# Reading an antibody interface with a bacterial carrier domain-containing protein

Target, a bacterial carrier domain-containing protein: MSENTYQPAILAFLREQFPDAVDDGPITETTPLMTSGVLDSLRIAVLMTFIRDRLGLLVPLEKIDAENFADVRSIAALLDEADPVPAATGGRR

Starting antibody Fv: VH: QVQLVQSGAEVKKPGASVKVSCKAFGYTFTDHWMHWVRQAPGQGLEWVGWIDPEDGETRYAQKFQGRVTMTRDTSISTAYMELSRLRSDDTAVYYCARFGYTVLAELQAYWGQGTMVTVSS VL: DIQMTQSPSSVSASVGDRVTIACQASQSVSKFLNWYQQRPGKAPQLLIYKASSLKSGVPSRFSGSGSGTDFTLTINSLQPEDFATYYCQQIYDVPVTFGGGTKLEIK

Here is the predicted structure of the unmutated complex.
């Protein structure tokens, strides 16, 4: 349930934004993201903007760590527990 | 850094209209909703509405529906609030405010300095 | 619309006191409750967001708690500069609504 909620959106985003990030095929839900260098500080910022603006979720700074961002599966699990952006603080579509 | 600078105080007679401006500095104006909040003398804070500067979409509090119009000019990063058919109980300080979350889930709240609108006969 | 009921409407306290201000929402706002401080003639300033998160630069004697409908702002060891009016604000839903305010007076 939780893995299916956000995994497809995160996979599609990463594959589109960082198509050359891995040598031997498309990013999967278990592809190491932090240890492989797919995610660096700039790419994490791009991903966090996507999460807030397109998925409508808030992830606080203390949750951005190697465990939570290890792979797409871990990110999706984190997002299942994330707070929605509240209605009065609308942002970009 | 982020600043919201409002137009000066206004004195109006009942039945007139007032248009308050709010110029934004230090951020991409179209990325964030602009809220308007008023405060009558000695009273609490009352939300008037918001405008999305990107497309001009607005939402107004029910009590102002039909009397308030919020607009913006993206070329000068300025939001406007116009209130028509003024009454003495519209006498208040009118604030523009930007509040929203950073990508790290920190709330930022920026307020203009306020614009006093006095409605008297 | 979500009504915010704030109590007390005013409080007198001495420097060093612990002051507690309550805010109750007419329906759940989850944790999306903010606290502001307002000095006379000035715009409100954010103290606490998401019920308990302290804004950067705000002294640690301020704390917030609560979720759902019942929220509390606490000032430990009250200082002279804390004389102001305090407002809660919910941003969970539109229209945005505020508590009626609590005027903190120093004896």
């Amino acid at each position: 349930m939780s893995e299916n909620t956000y995994q497809p959106a995160i996979l599609a985003f990463l594959r589109e934004q960082f198509p050359d990030a891995v040598d031997d095929g498309p990013i999967t839900e278990t592809t190491p993201l932090m240890t492989s260098g797919v995610l660096d500080s700039l790419r994490i910022a791009v991903l966090m903007t996507f999460i807030r603006d397109r998925l409508g979720l808030l992830v606080p700074l203390e949750k951005i760590d190697a465990e939570n961002f290890a792979d797409v599966r871990s990110i999706a699990a984190l997002l299942d527990e994330a707070d929605p952006v509240p209605a009065a603080t609308g942002g970009r579509r | 850094q982020v600043q919201l600078v409002q137009s000066g105080a206004e004195v109006k007679k009942p039945g007139a209209s007032v248009k308050v401006s709010c110029k934004a500095f230090g951020y991409t104006f179209t990325d964030h909703w602009m809220h308007w909040v008023r405060q009558a003398p000695g009273q609490g804070l009352e939300w008037v509405g918001w405008i999305d500067p990107e497309d001009g979409e607005t939402r107004y509090a029910q009590k102002f529906q039909g009397r308030v119009t919020m607009t913006r000019d993206t070329s000068i990063s300025t939001a406007y609030m116009e209130l028509s058919r003024l009454r003495s109980d519209d006498t208040a300080v009118y604030y523009c405010a930007r509040f929203g979350y950073t990508v790290l889930a920190e709330l930022q709240a920026y307020w203009g300095q306020g614009t006093m609108v006095t409605v008297s006969s | 619309d979500i009504q915010m009921t704030q109590s007390p409407s005013s409080v007198s306290a001495s420097v060093g006191d612990r002051v507690t201000i309550a805010c109750q929402a007419s329906q759940s706002v989850s944790k999306f409750l903010n606290w502001y401080q307002q000095r006379p003639g000035k715009a409100p300033q954010l103290l606490i967001y998401k019920a308990s998160s302290l804004k950067s630069g705000v002294p640690s004697r301020f704390s917030g708690s609560g979720s759902g409908t019942d929220f509390t702002l606490t000032i430990n060891s009250l200082q002279p500069e804390d004389f102001a009016t305090y407002y809660c604000q919910q941003i969970y839903d539109v229209p945005v609504t505020f508590g009626g305010g609590t005027k903190l007076e120093i004896k």

Numbering is sequential along each chain, and binder residues are marked VH or VL. At the start, CDR-H3 lies against the target's helical M48, T49 and R52 and the stretch from L58 to L61. Both antibody chains meet the target's tail, from D83 onward. All structures and binding effects here are computed, and none has been tested experimentally.

## 1. VL position 92

Q: What's the verdict on Y to F at VL position 92, in CDR-L3?

A: Neutral: predicted binding is about the same. Both residues form a backbone-to-backbone hydrogen bond with target A87, which needs no tyrosine hydroxyl. The starting design remains the running best.

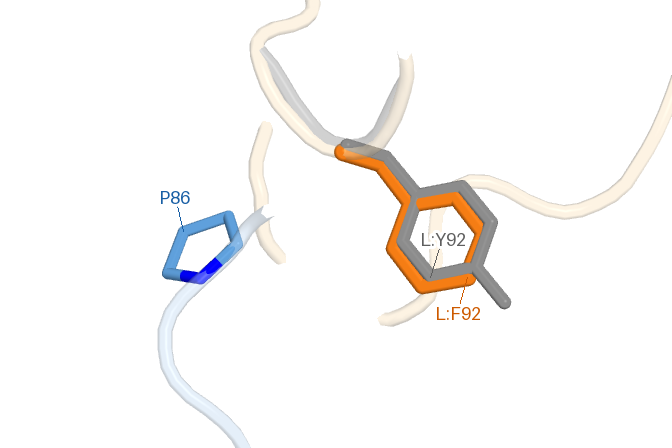
Y to F at VL position 92, with the old side chain gray, the new one orange and target P86 blue. These views use one predicted model apiece and draw its polar contacts as dashes; the discussion ignores those that don't recur across predictions.

## 2. VL position 91

Q: Would you estimate that I to V at VL position 91, in CDR-L3, improves, impairs or maintains binding?

A: It likely maintains predicted binding. The shorter valine gives up packing against target P86 and A88, but still touches T89 and keeps the backbone hydrogen bond with A88. That packing appears dispensable. Isoleucine stays.

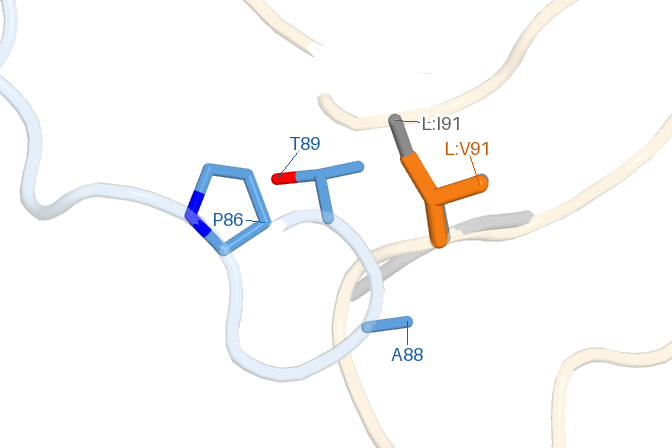
I to V at VL position 91, with target P86, A88 and T89.

## 3. VH position 54

Q: Does the binder bind the target better with E to S at VH position 54, in CDR-H2?

A: No, it is predicted to bind about the same. Glutamate only grazes target R92 at this stage, and serine makes no lasting contact, so there seems little to lose. Glutamate is retained.

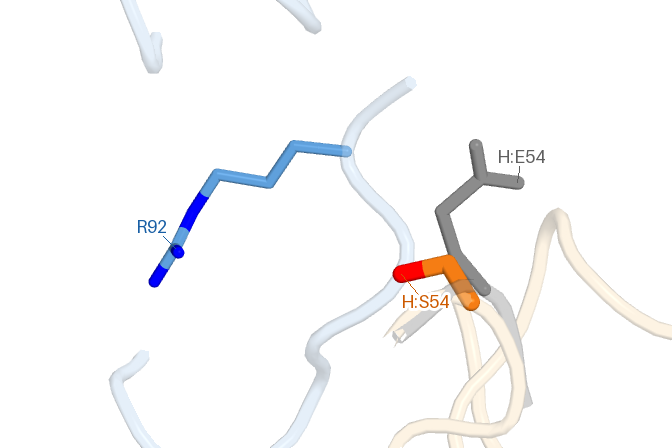
E to S at VH position 54, with target R92.

## 4. VH position 104

Q: How would L to F at VH position 104, in CDR-H3, change engagement with the target?

A: It strengthens modelled engagement. Phenylalanine preserves leucine's backbone hydrogen bond and packing with target L61, and also reaches target I64. The larger ring probably buries more of this hydrophobic patch. This candidate becomes the running best.

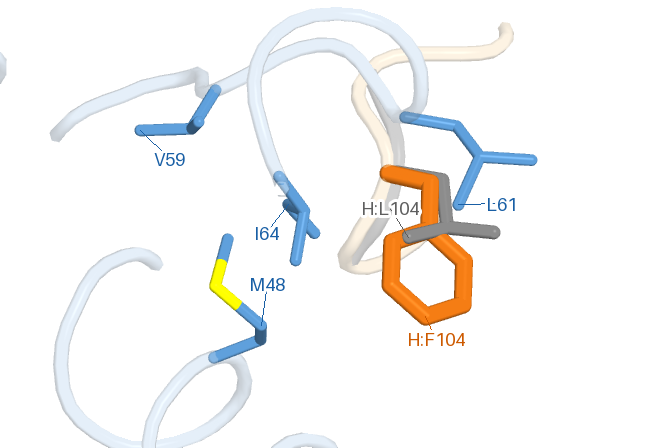
L to F at VH position 104, with target M48, V59, L61 and I64.

## 5. VH position 100

Q: What's the verdict on G to S at VH position 100, in CDR-H3?

A: Neutral, with predicted binding essentially unchanged. Either residue merely brushes target T89. VL I91 loses its packing against target P86, again at no evident cost. We keep glycine.

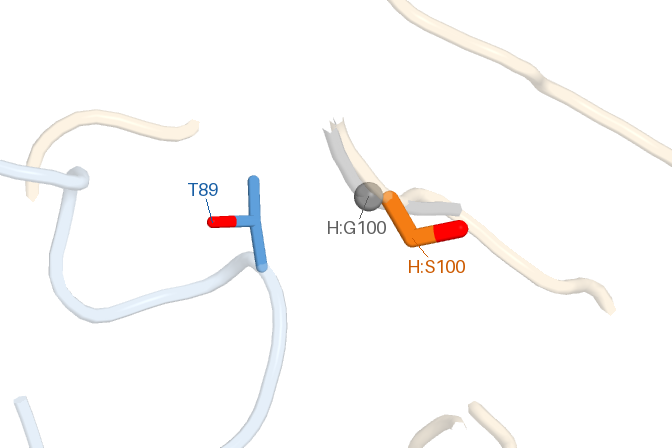
G to S at VH position 100, with target T89.

## 6. VH position 103

Q: Is V to I at VH position 103, in CDR-H3, likely to improve, impair or maintain binding?

A: It is expected to improve binding. Valine rests against target M48, T49 and R52, while isoleucine exchanges R52 for A45. Its extra carbon plausibly fits the nonpolar surface of the helix better. The substitution joins the running best.

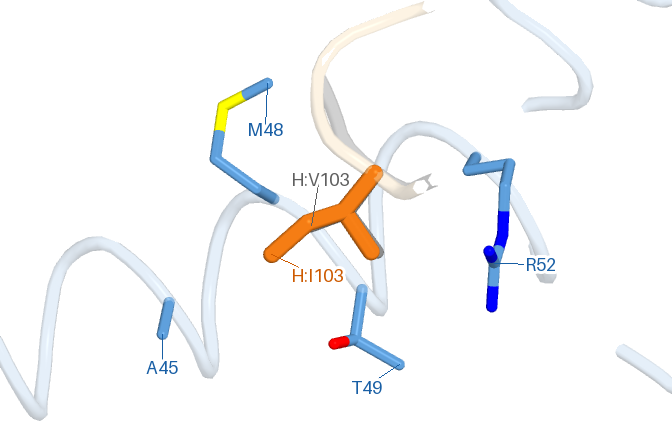
V to I at VH position 103, with target A45, M48, T49 and R52.

## 7. VL position 92

Q: Does the binder bind better with Y to K at VL position 92?

A: No, computed binding is about the same. The backbone hydrogen bond with target A87 survives even when a flexible, charged side chain replaces the ring, suggesting that the main chain does the work. Tyrosine stays.

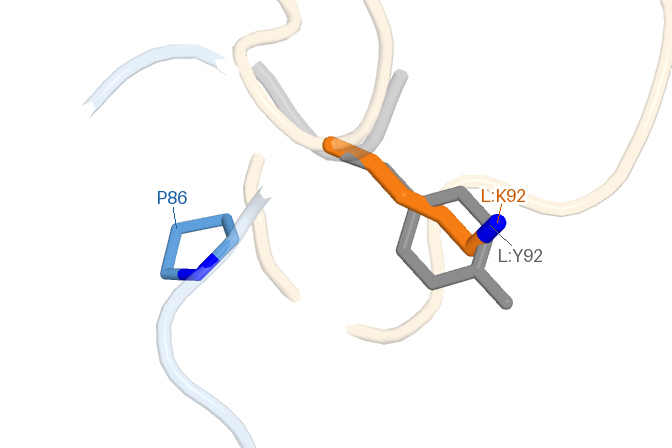
Y to K at VL position 92, with target P86.

## 8. VH position 107

Q: How would L to F at VH position 107, in CDR-H3, change engagement?

A: It leaves modelled engagement about the same. Leucine has no persistent target contact, and phenylalanine only skims target T89, while VL I91 stops packing against target A88. The added bulk apparently finds little to cover, and leucine remains.

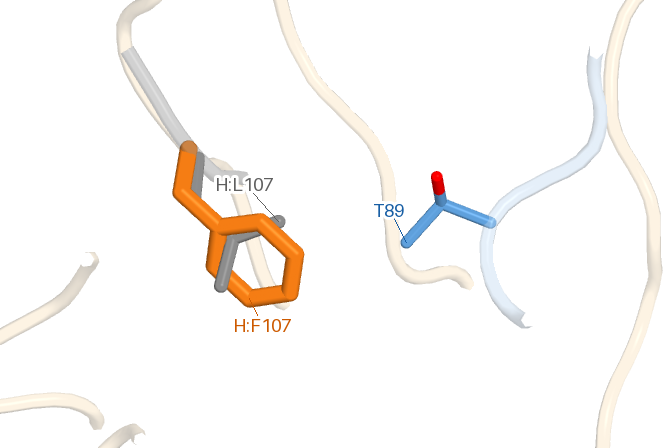
L to F at VH position 107, with target T89.

## 9. VH position 101

Q: What's the verdict on Y to E at VH position 101, in CDR-H3?

A: Unfavourable, with weaker predicted binding. Glutamate keeps the backbone hydrogen bond to target R52 and the packing against L58, P86 and T89, even adding a hydrogen bond to T89. However, VL K50 loses its salt bridge with target D83. That loss, or the cost of placing a charge beside nonpolar residues, may outweigh the new bond. We keep tyrosine.

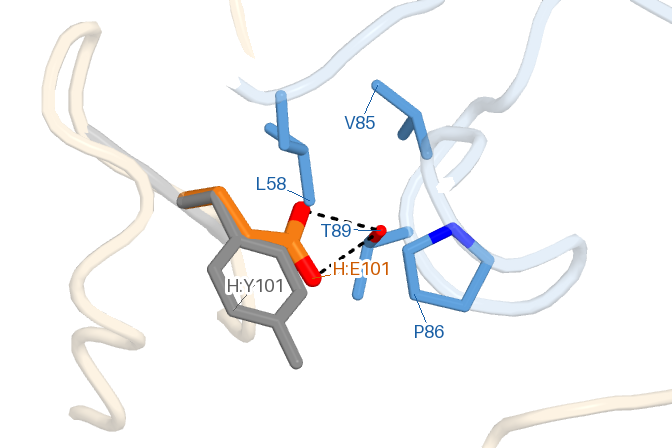
Y to E at VH position 101, with target L58, V85, P86 and T89.

## 10. VH position 103

Q: Would you estimate that I to L at VH position 103 improves, impairs or maintains binding?

A: It is predicted to impair binding greatly. Leucine keeps target T49 and touches R52, but loses A45 and M48. Since the side chains are isomers, shape is the likely cause: isoleucine and valine both branch next to the backbone and reach target M48, whereas leucine branches farther out. Isoleucine stays.

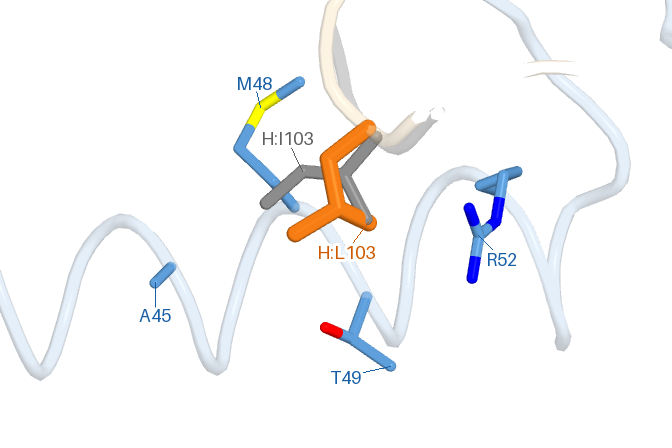
I to L at VH position 103, with target A45, M48, T49 and R52.

## 11. VH position 30

Q: Does the binder bind better with T to D at VH position 30, in CDR-H1?

A: No, predicted binding is about the same. Neither residue holds a contact with the target, so the new charge has no obvious partner. The running best is unchanged.

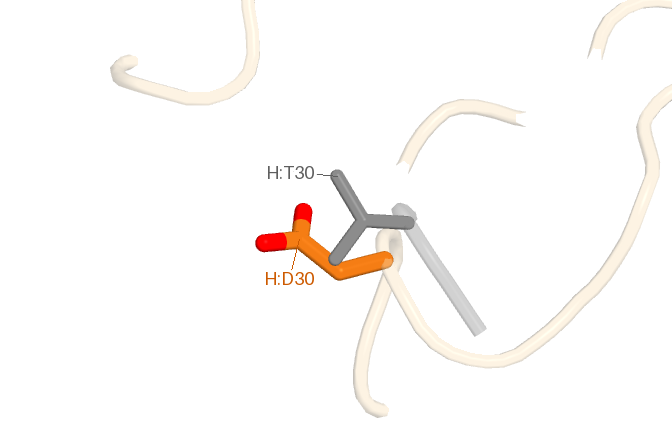
T to D at VH position 30, with no target residue close enough to draw.

## 12. VH position 99

Q: How would F to S at VH position 99, in CDR-H3, change engagement?

A: It weakens modelled engagement sharply. Direct contacts don't explain this, since both residues only graze target T89. Elsewhere, VL I91 loses its packing against target A88, and VL Y92 its backbone hydrogen bond with target A87. The ring may brace CDR-L3 against the tail. Phenylalanine is retained.

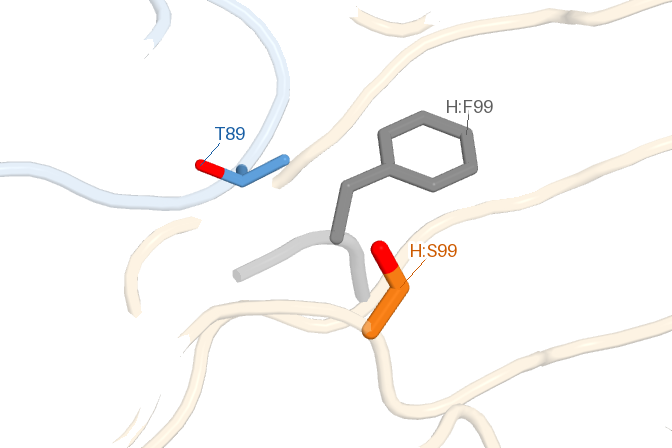
F to S at VH position 99, with target T89.

## 13. VL position 32

Q: What's the verdict on F to D at VL position 32, in CDR-L1?

A: Favourable: predicted binding improves. In the running best, phenylalanine touches target L58, D83 and P86. Aspartate keeps only P86, but VL K50 now packs against target D83. Perhaps the small acidic side chain makes room for this lysine and helps orient it. This candidate becomes the running best.

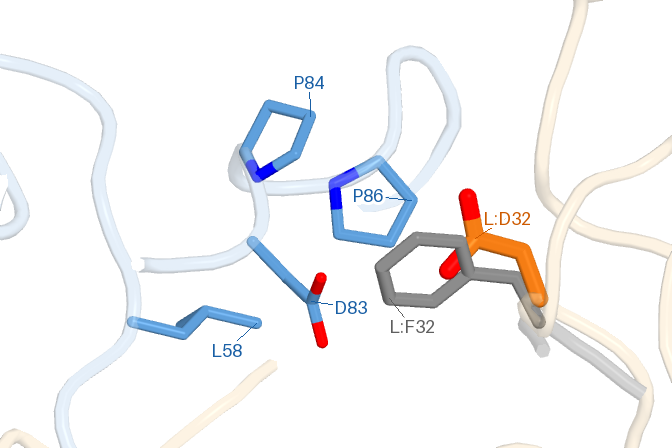
F to D at VL position 32, with target L58, D83, P84 and P86.

## 14. VL position 32

Q: Is D to V at VL position 32 likely to improve, impair or maintain binding?

A: It is expected to impair binding. Valine still touches target P86, but VL K50 no longer packs against target D83, and VL Y92 loses its backbone hydrogen bond with target A87. Small size alone therefore seems insufficient, and charge or polarity probably matters. Aspartate stays.

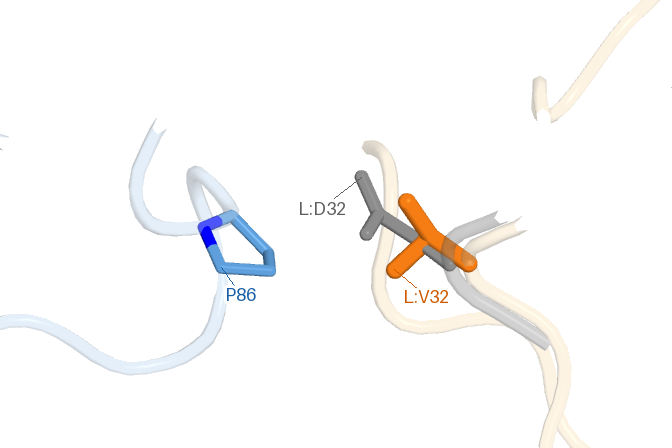
D to V at VL position 32, with target P86.

## 15. VH position 105

Q: Does the binder bind better with A to V at VH position 105, in CDR-H3?

A: No, it is predicted to bind worse. Contact shifts from target L58 and P60 to L58 and V59. VH F104 loses its backbone hydrogen bond with target L61, and VL K50 its packing against target D83. The bulkier valine may push the loop out of register, so we keep alanine.

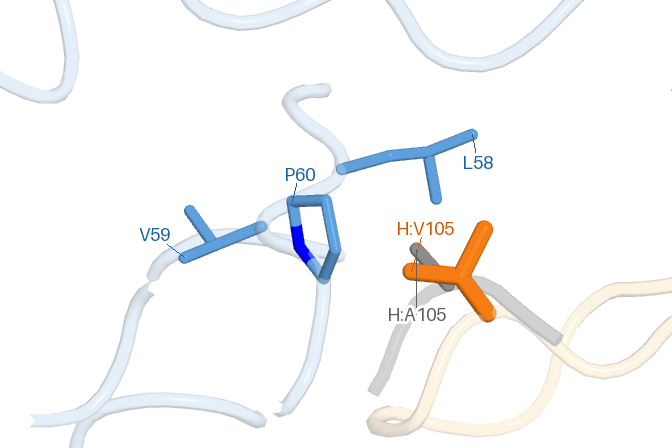
A to V at VH position 105, with target L58, V59 and P60.

## 16. VL position 94

Q: How would V to T at VL position 94, in CDR-L3, change engagement?

A: It leaves computed engagement essentially unchanged. These similarly shaped side chains both rest against target A88, and the hydroxyl seems tolerated. Valine remains.

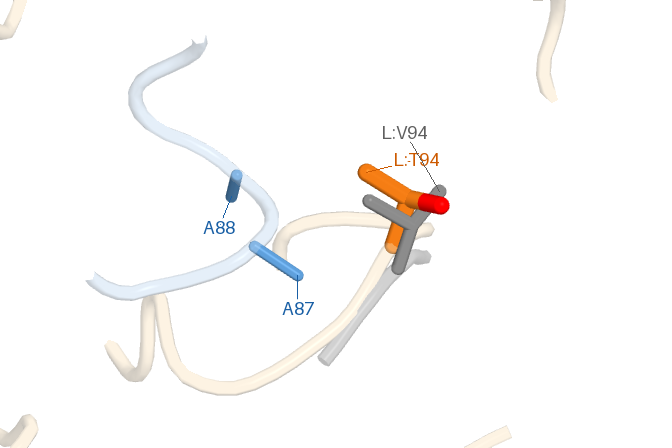
V to T at VL position 94, with target A87 and A88.

## What this target wants

The overall best design carries L to F at VH position 104, V to I at VH position 103 and F to D at VL position 32. It is predicted to bind far better than the start, with a confidently modelled interface.

Final design: VH: QVQLVQSGAEVKKPGASVKVSCKAFGYTFTDHWMHWVRQAPGQGLEWVGWIDPEDGETRYAQKFQGRVTMTRDTSISTAYMELSRLRSDDTAVYYCARFGYTIFAELQAYWGQGTMVTVSS VL: DIQMTQSPSSVSASVGDRVTIACQASQSVSKDLNWYQQRPGKAPQLLIYKASSLKSGVPSRFSGSGSGTDFTLTINSLQPEDFATYYCQQIYDVPVTFGGGTKLEIK

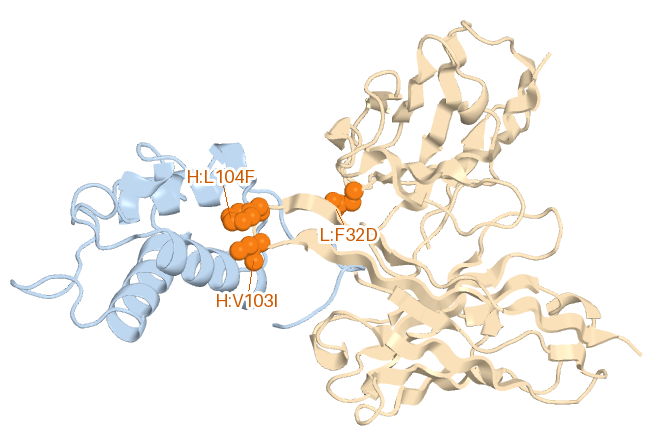
The final complex, with the target pale blue, the binder pale orange and side chains that differ from the start as orange spheres.

The predictions favour closely fitted hydrophobic residues in CDR-H3: VH I103 against target A45, M48 and T49, aromatic VH F104 against target L61 and I64, and small VH A105 against target L58 and P60. They also favour keeping the rings of VH Y101 and VH F99, although the latter scarcely meets the target.

Along the tail, VH H35, VL I91 and VL Y92 hydrogen-bond to the target backbone at A87 and A88, while VH W33 covers target A88 and G90. Aspartate is the preferred residue of those tried at VL position 32. In the final model, VL K50 forms a salt bridge with target D83 and VH E54 with target R92, though replacing that glutamate is neutral in the starting design.

The substitutions tried at VL positions 91, 92 and 94 make little predicted difference. The models disfavour leucine at VH position 103, valine's extra bulk at VH position 105, glutamate at VH position 101, serine at VH position 99, and hydrophobic phenylalanine or valine at VL position 32.